# Editing a minibinder against an Arthrobotrys ricin B lectin domain-containing protein

Target sequence: MSFRPGLYTIASNIEGSERYVSRAPVEDRSLLPKRIWALSSGIQDPSRGIWLIRSIDGYIDLEIRGAHTGVVNLDRSKPFAFLIDVSSEIGWILEPARSPGTFKIKTKDGLRYWQTSGEEEHFGQLIVLAERSDDPRQEFIFRFREDED

Starting minibinder, 65 residues: SREELWELYMELADKVEKPMAKLLKKAKKNGVSFENEDEIEDEFEEEFGFDELFEALREELEEAQ

Structure prediction before any mutation:
């Protein structure tokens, strides 16, 4: 059994505090792809940080608030959440990290990894794609909440 | 070009981040739950009016082939 499908929170440990990884709590209402953040404690909302995780065709689908995530062909520097079908690559690979319950999240080609940017912006730290490293910013805490109904 | 329009989208998204975050922090400080984010988004659109600009940009991106 590879990875239990269901509802999860995903968090990043930044300077001793766990931050939910999610879309911004408030976004523009266009259908353009949305960025993903390790949200600052001042604006995060646990109820909007629930991920639906499924295994599809040997890859992991990470879905947040109804949007599948992946890499848009026009900008392969960061993951995006998609509100409509666009020219993109949906799905990820999970690689166990050093601590129990933690994982690295990488592109299907295995070359780029989710990483918190390390730069505090107004929503928090942007999630970007970087080469594999031992940087703790590439390690994410997955917590199971419930089975998909 | 599509690349230039995409960069414009990223710049616009960066520009709205600060005022959106300020509204969210103000709402949270005043005890407003995030279950009311539609009201916050409505207030943001009424005050700044960015949604039509983002949607116009999306339309331009689709036309730039």

The site consisted mostly of target loops. Binder helix 1 ran from target L74 and F80, past R35, H122 and F123, to I43. Helices 2 and 3 lay along the target loop from P25 to L32, where R29 sits between hydrophobic stretches.

All structures and binding effects here were computed, and only experiments could confirm them. Each variant was compared with the template, meaning the best design so far.

## E37D+E41Y

The E37D+E41Y variant kept its predicted affinity, and the template was unchanged. In helix 2, the shorter D37 lost the salt bridge to target R48. Y41 gave up the bridge to target R29 but lay against V26, D28 and R29, its hydrogen bond going to the backbone of R29 instead of E27. Gains and losses may have cancelled.

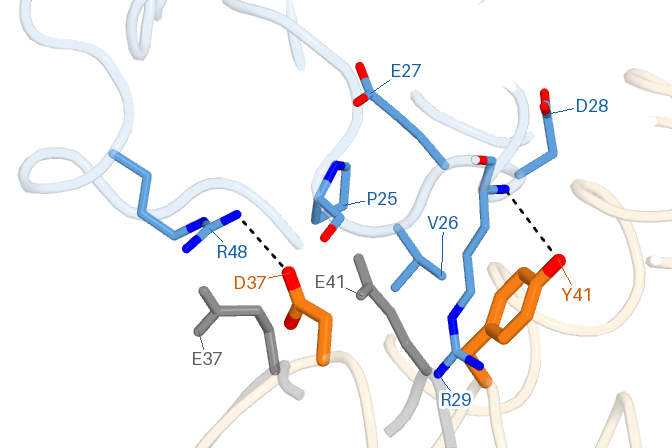
E37D+E41Y near target V26, D28, R29 and R48, with old side chains gray, new ones orange and target residues blue. Only one of the repeated predictions is pictured each time, with dashes for its possible hydrogen bonds; the text goes by what most predictions agree on, which may be fewer bonds.

## Y9Q

Swapping in Y9Q gave a far weaker predicted binder, and the edit was dropped. This helix 1 tyrosine had rested on target L32 and hydrogen-bonded to the P33 backbone. Glutamine still met L32 but lost the bond, while binder W6 lost contact with target L74. The rigid ring probably held its hydroxyl where a flexible amide could not substitute.

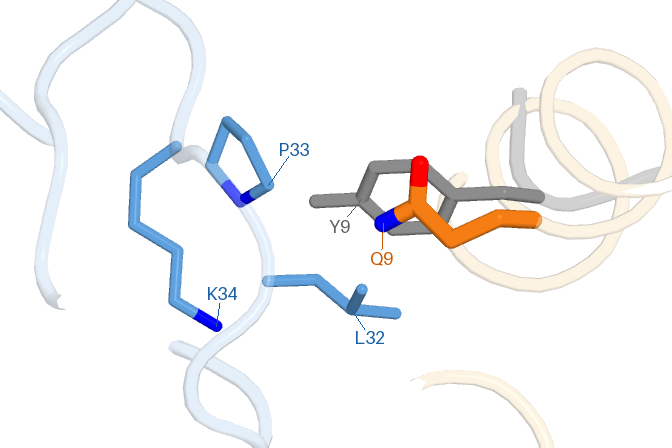
Y9Q beside target L32, P33 and K34.

## K25L

K25L made no appreciable difference to predicted binding and was not kept. The helix 1 lysine had leaned on target I43, and leucine reached both G42 and I43. The contact seemed to depend on aliphatic carbons, which either residue supplies.

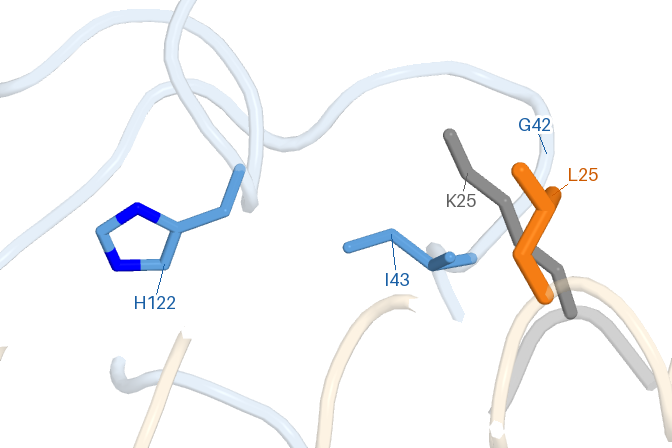
K25L with target G42, I43 and H122.

## E17F

For E17F, the computed verdict was strongly unfavorable, and the template stood. From the middle of helix 1, E17 had fitted against target W37, H122 and F123, hydrogen-bonding to the backbone of the latter pair. Phenylalanine cannot make those bonds and needs more room. Either could explain the loss, but the variant could not be placed reliably on the target.

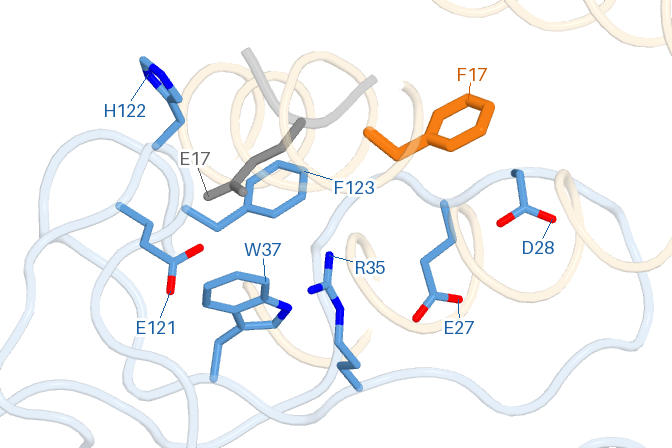
E17F laid onto the earlier design's pose, among target R35, W37, H122 and F123.

## A21T

Set against the template, A21T was predicted to be an equivalent binder and was left out. The helix 1 alanine had sat against target H122 and F123, whereas threonine only grazed them and I43. A small branched side chain appeared tolerable without adding useful packing.

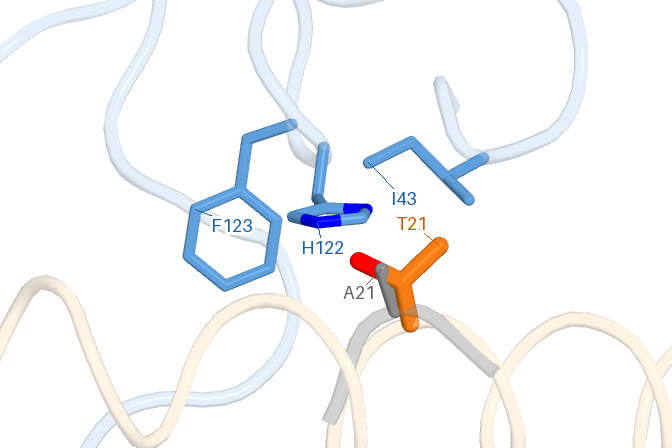
A21T near target I43, H122 and F123.

## L61A

With L61A included, predicted binding tracked the template closely, so leucine stayed. This helix 3 residue had only brushed target L32 and L74, and alanine made no lasting contact. There was presumably little to lose.

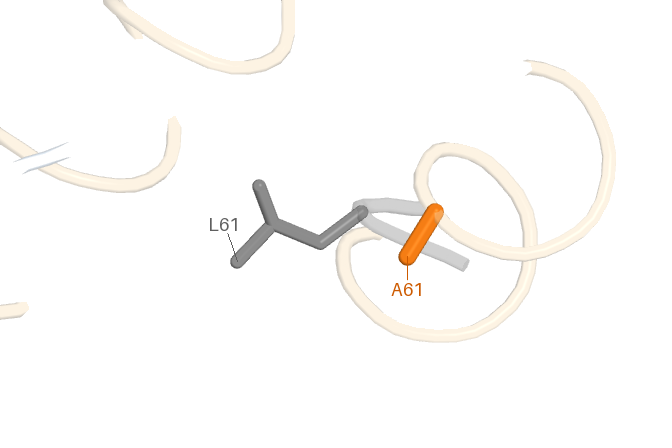
L61A with the old binder laid onto the new pose and no target residue close enough to draw.

## Y9L+L24K

The Y9L+L24K variant lost much of its predicted affinity and was discarded. In helix 1, L9 lacked the hydroxyl for bonding to the target P33 backbone, and K24 put a charge where leucine had covered target P25, V26 and I43. Both were plausible liabilities, but they were not separated, and no dependable model of the complex emerged.

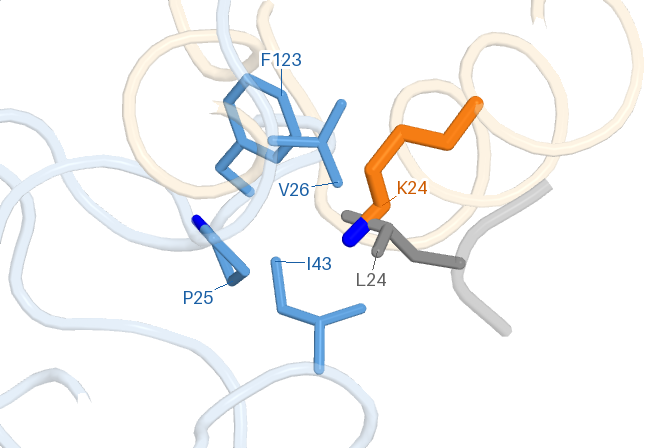
L24K laid onto the earlier design's pose, facing target P25, V26 and I43.

## E3D

Swapping in E3D left modelled binding much like the template's, and the edit was not adopted. Near the start of helix 1, glutamate had touched target L74, which the shorter aspartate hardly reached. That peripheral contact apparently mattered little.

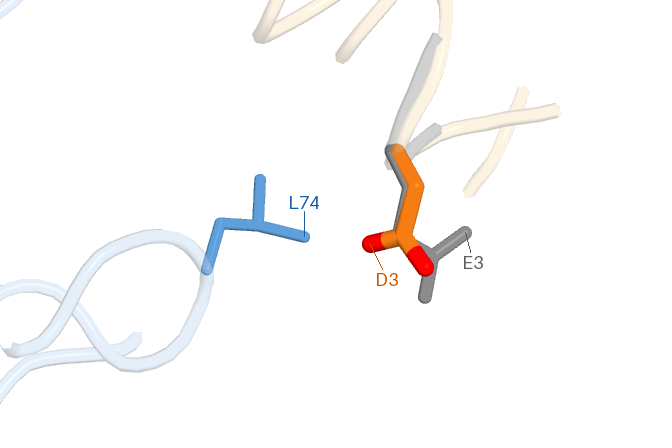
E3D beside target L74.

## D42G

D42G made the design bind no differently in the prediction, and aspartate was retained. Glycine removed a salt bridge from helix 2 to target R29. Binder E41 and D51 also engaged that arginine, which may have made this bridge dispensable.

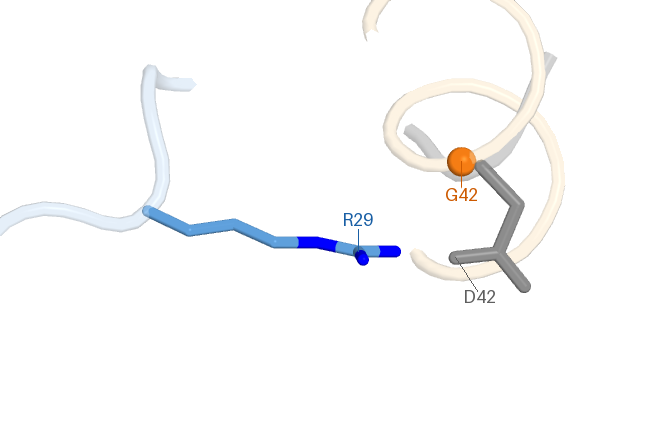
D42G next to target R29.

## A13K+E17T

The computed verdict on A13K+E17T was strongly unfavorable, and neither helix 1 edit was kept. A13 had lain at the edge of contact with target R35, where lysine might be repelled. Threonine was probably too short to reproduce the bonds from binder E17 to the target H122 and F123 backbone. The variant had no trustworthy placement, and although the result echoed E17F, either edit could have been responsible.

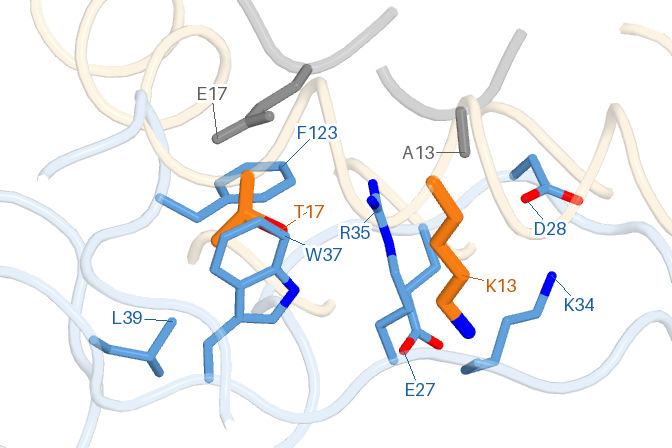
A13K+E17T laid onto the earlier design's pose, near target R35, W37 and F123.

## K18N+D51F

Against the template, K18N+D51F was a far weaker predicted binder and was rejected. K18 in helix 1 had rested on target H122, while D51 in helix 3 had contacted target R29 and hydrogen-bonded to its backbone. Asparagine shortens the first side chain, and phenylalanine replaces the second's carboxylate with bulk. The binding geometry was too uncertain to show which mattered.

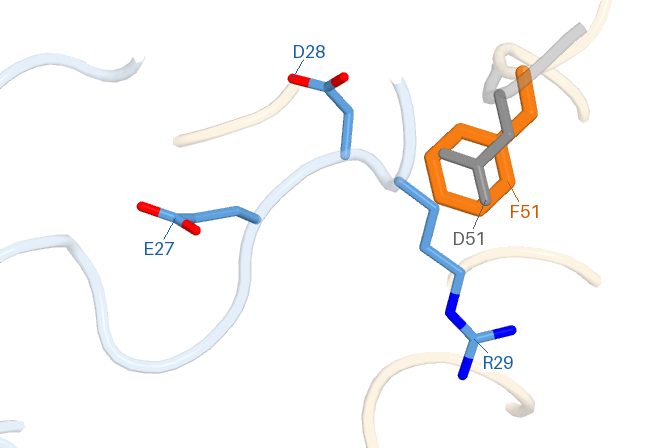
D51F laid onto the earlier design's pose, by target E27, D28 and R29.

## L24F

With L24F in place, the binder was expected to track the template closely, and leucine remained. The ring on helix 1 covered the same target residues, P25, V26 and I43. This hydrophobic patch seemed to accept a larger side chain without rewarding it.

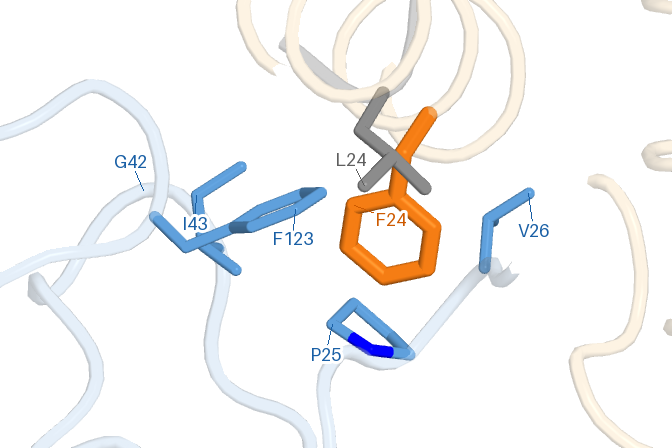
L24F against target P25, V26 and I43.

## R58E

The R58E variant gained predicted affinity and became the template. In helix 3, arginine had lain against target L31 and L32. Glutamate kept those contacts, added S30 and hydrogen-bonded to the L31 backbone. A carboxylate can accept a bond from a backbone NH, as arginine's side chain cannot, which plausibly explained the gain. Other contacts shifted too, with binder D51 trading its backbone bond to target R29 for a salt bridge.

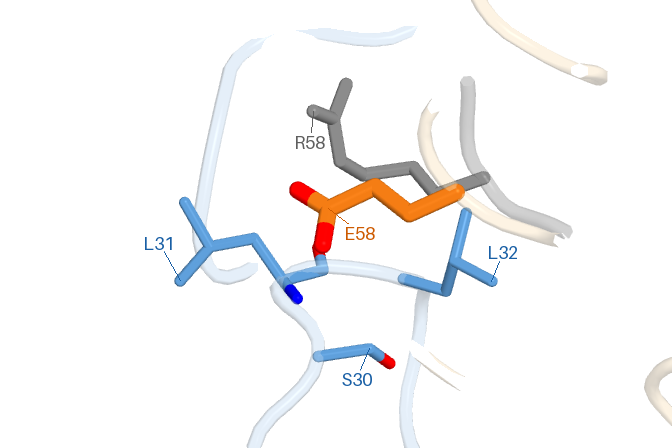
R58E alongside target S30, L31 and L32.

## R2A+E41Y

Swapping in R2A+E41Y gave a stronger predicted binder, and both edits joined R58E in the template. At the start of helix 1, alanine preserved the contact with target L74. In helix 2, Y41 gave up the salt bridge to target R29 but extended the packing from V26 and R29 to E27 and D28. Binder D38 gained a bridge to target R29 as binder D51 lost its own.

The broader tyrosine contact was an appealing explanation. However, E41Y had been neutral alongside E37D on the earlier template, and neither it nor R2A was tested alone, so the credit belonged to the pair.

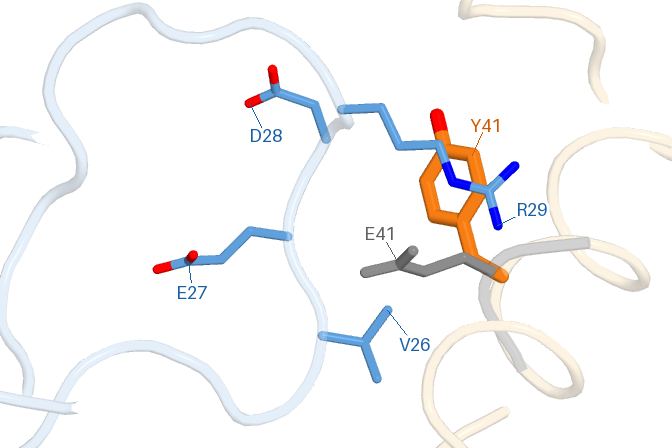
E41Y along target V26, E27, D28 and R29.

## A21F+L57I

A21F+L57I made predicted binding worse and was not carried forward. F21 in helix 1 added target I43 to alanine's contacts with H122 and F123, and I57 in helix 3 newly reached target L32. Meanwhile, binder M20 lost target F123, and binder K25 lost target G42 and I43. The ring may have displaced its neighbors, though a cost from L57I could not be excluded.

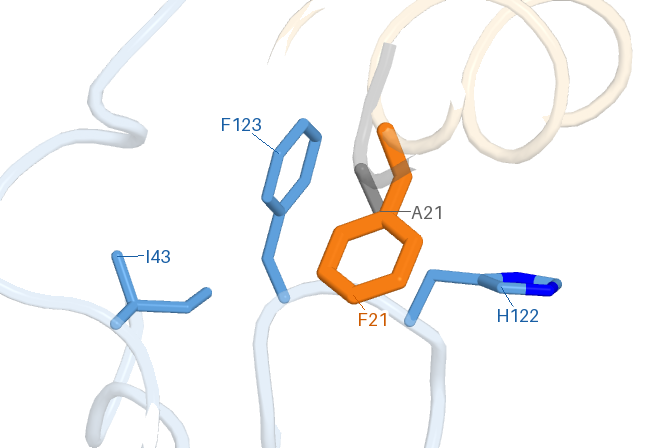
A21F among target I43, H122 and F123.

## K18D+D42H

For K18D+D42H, the computed verdict was strongly unfavorable, and the template held. K18 in helix 1 had contacted target H122, and D42 in helix 2 had bridged to target R29; their replacements could not be positioned with confidence. The earlier tolerance of D42G cast suspicion on K18D, but histidine is much bulkier than glycine, and K18 was never edited alone.

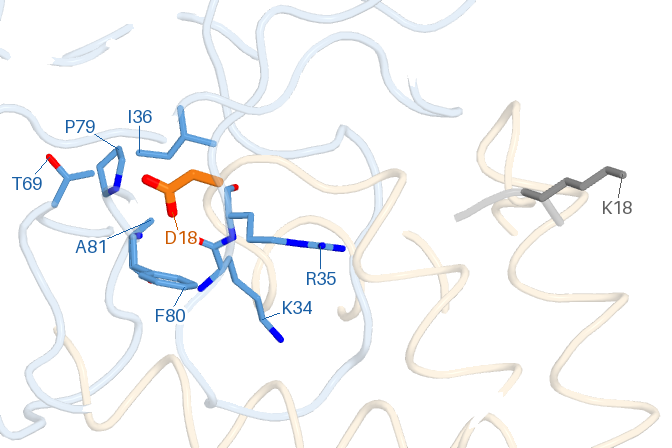
K18D laid onto the earlier design's pose, with target K34, R35 and F80.

## The final design and what the target wants

The best design carried R2A+E41Y+R58E and was predicted to bind far better than the start, with a confidently modelled interface.

Final sequence: SAEELWELYMELADKVEKPMAKLLKKAKKNGVSFENEDEIYDEFEEEFGFDELFEALEEELEEAQ

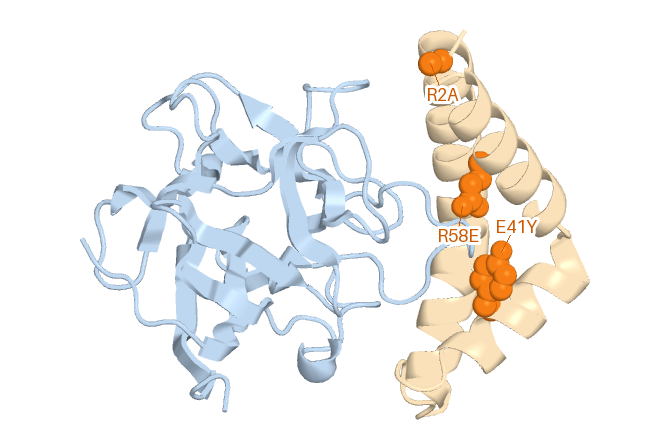
The final complex, with the target pale blue, the binder pale orange and the R2A, E41Y and R58E side chains as orange spheres.

On binder helix 1, the predictions favored tyrosine at 9, bonding to the target P33 backbone, and glutamate at 17, which in the final model bridged to target R35 and lay against W37, H122 and F123. They were also consistent with keeping lysine at 18, a small residue at 21 and a hydrophobic one at 24, although the losses there came from paired edits. Binder W6 and M10 covered the patch around target F80 but were never varied.

Along the target loop from V26 to L32, the predictions favored glutamate at binder position 58 and, together with alanine at 2, tyrosine at 41. Binder positions 3, 25, 42 and 61 tolerated the single edits tried. The clearest thing to avoid was replacing binder Y9 or E17 with side chains unable to reproduce their polar contacts. With less certainty, the predictions also argued against a charge at 24 or a bulky ring at 21 or 51.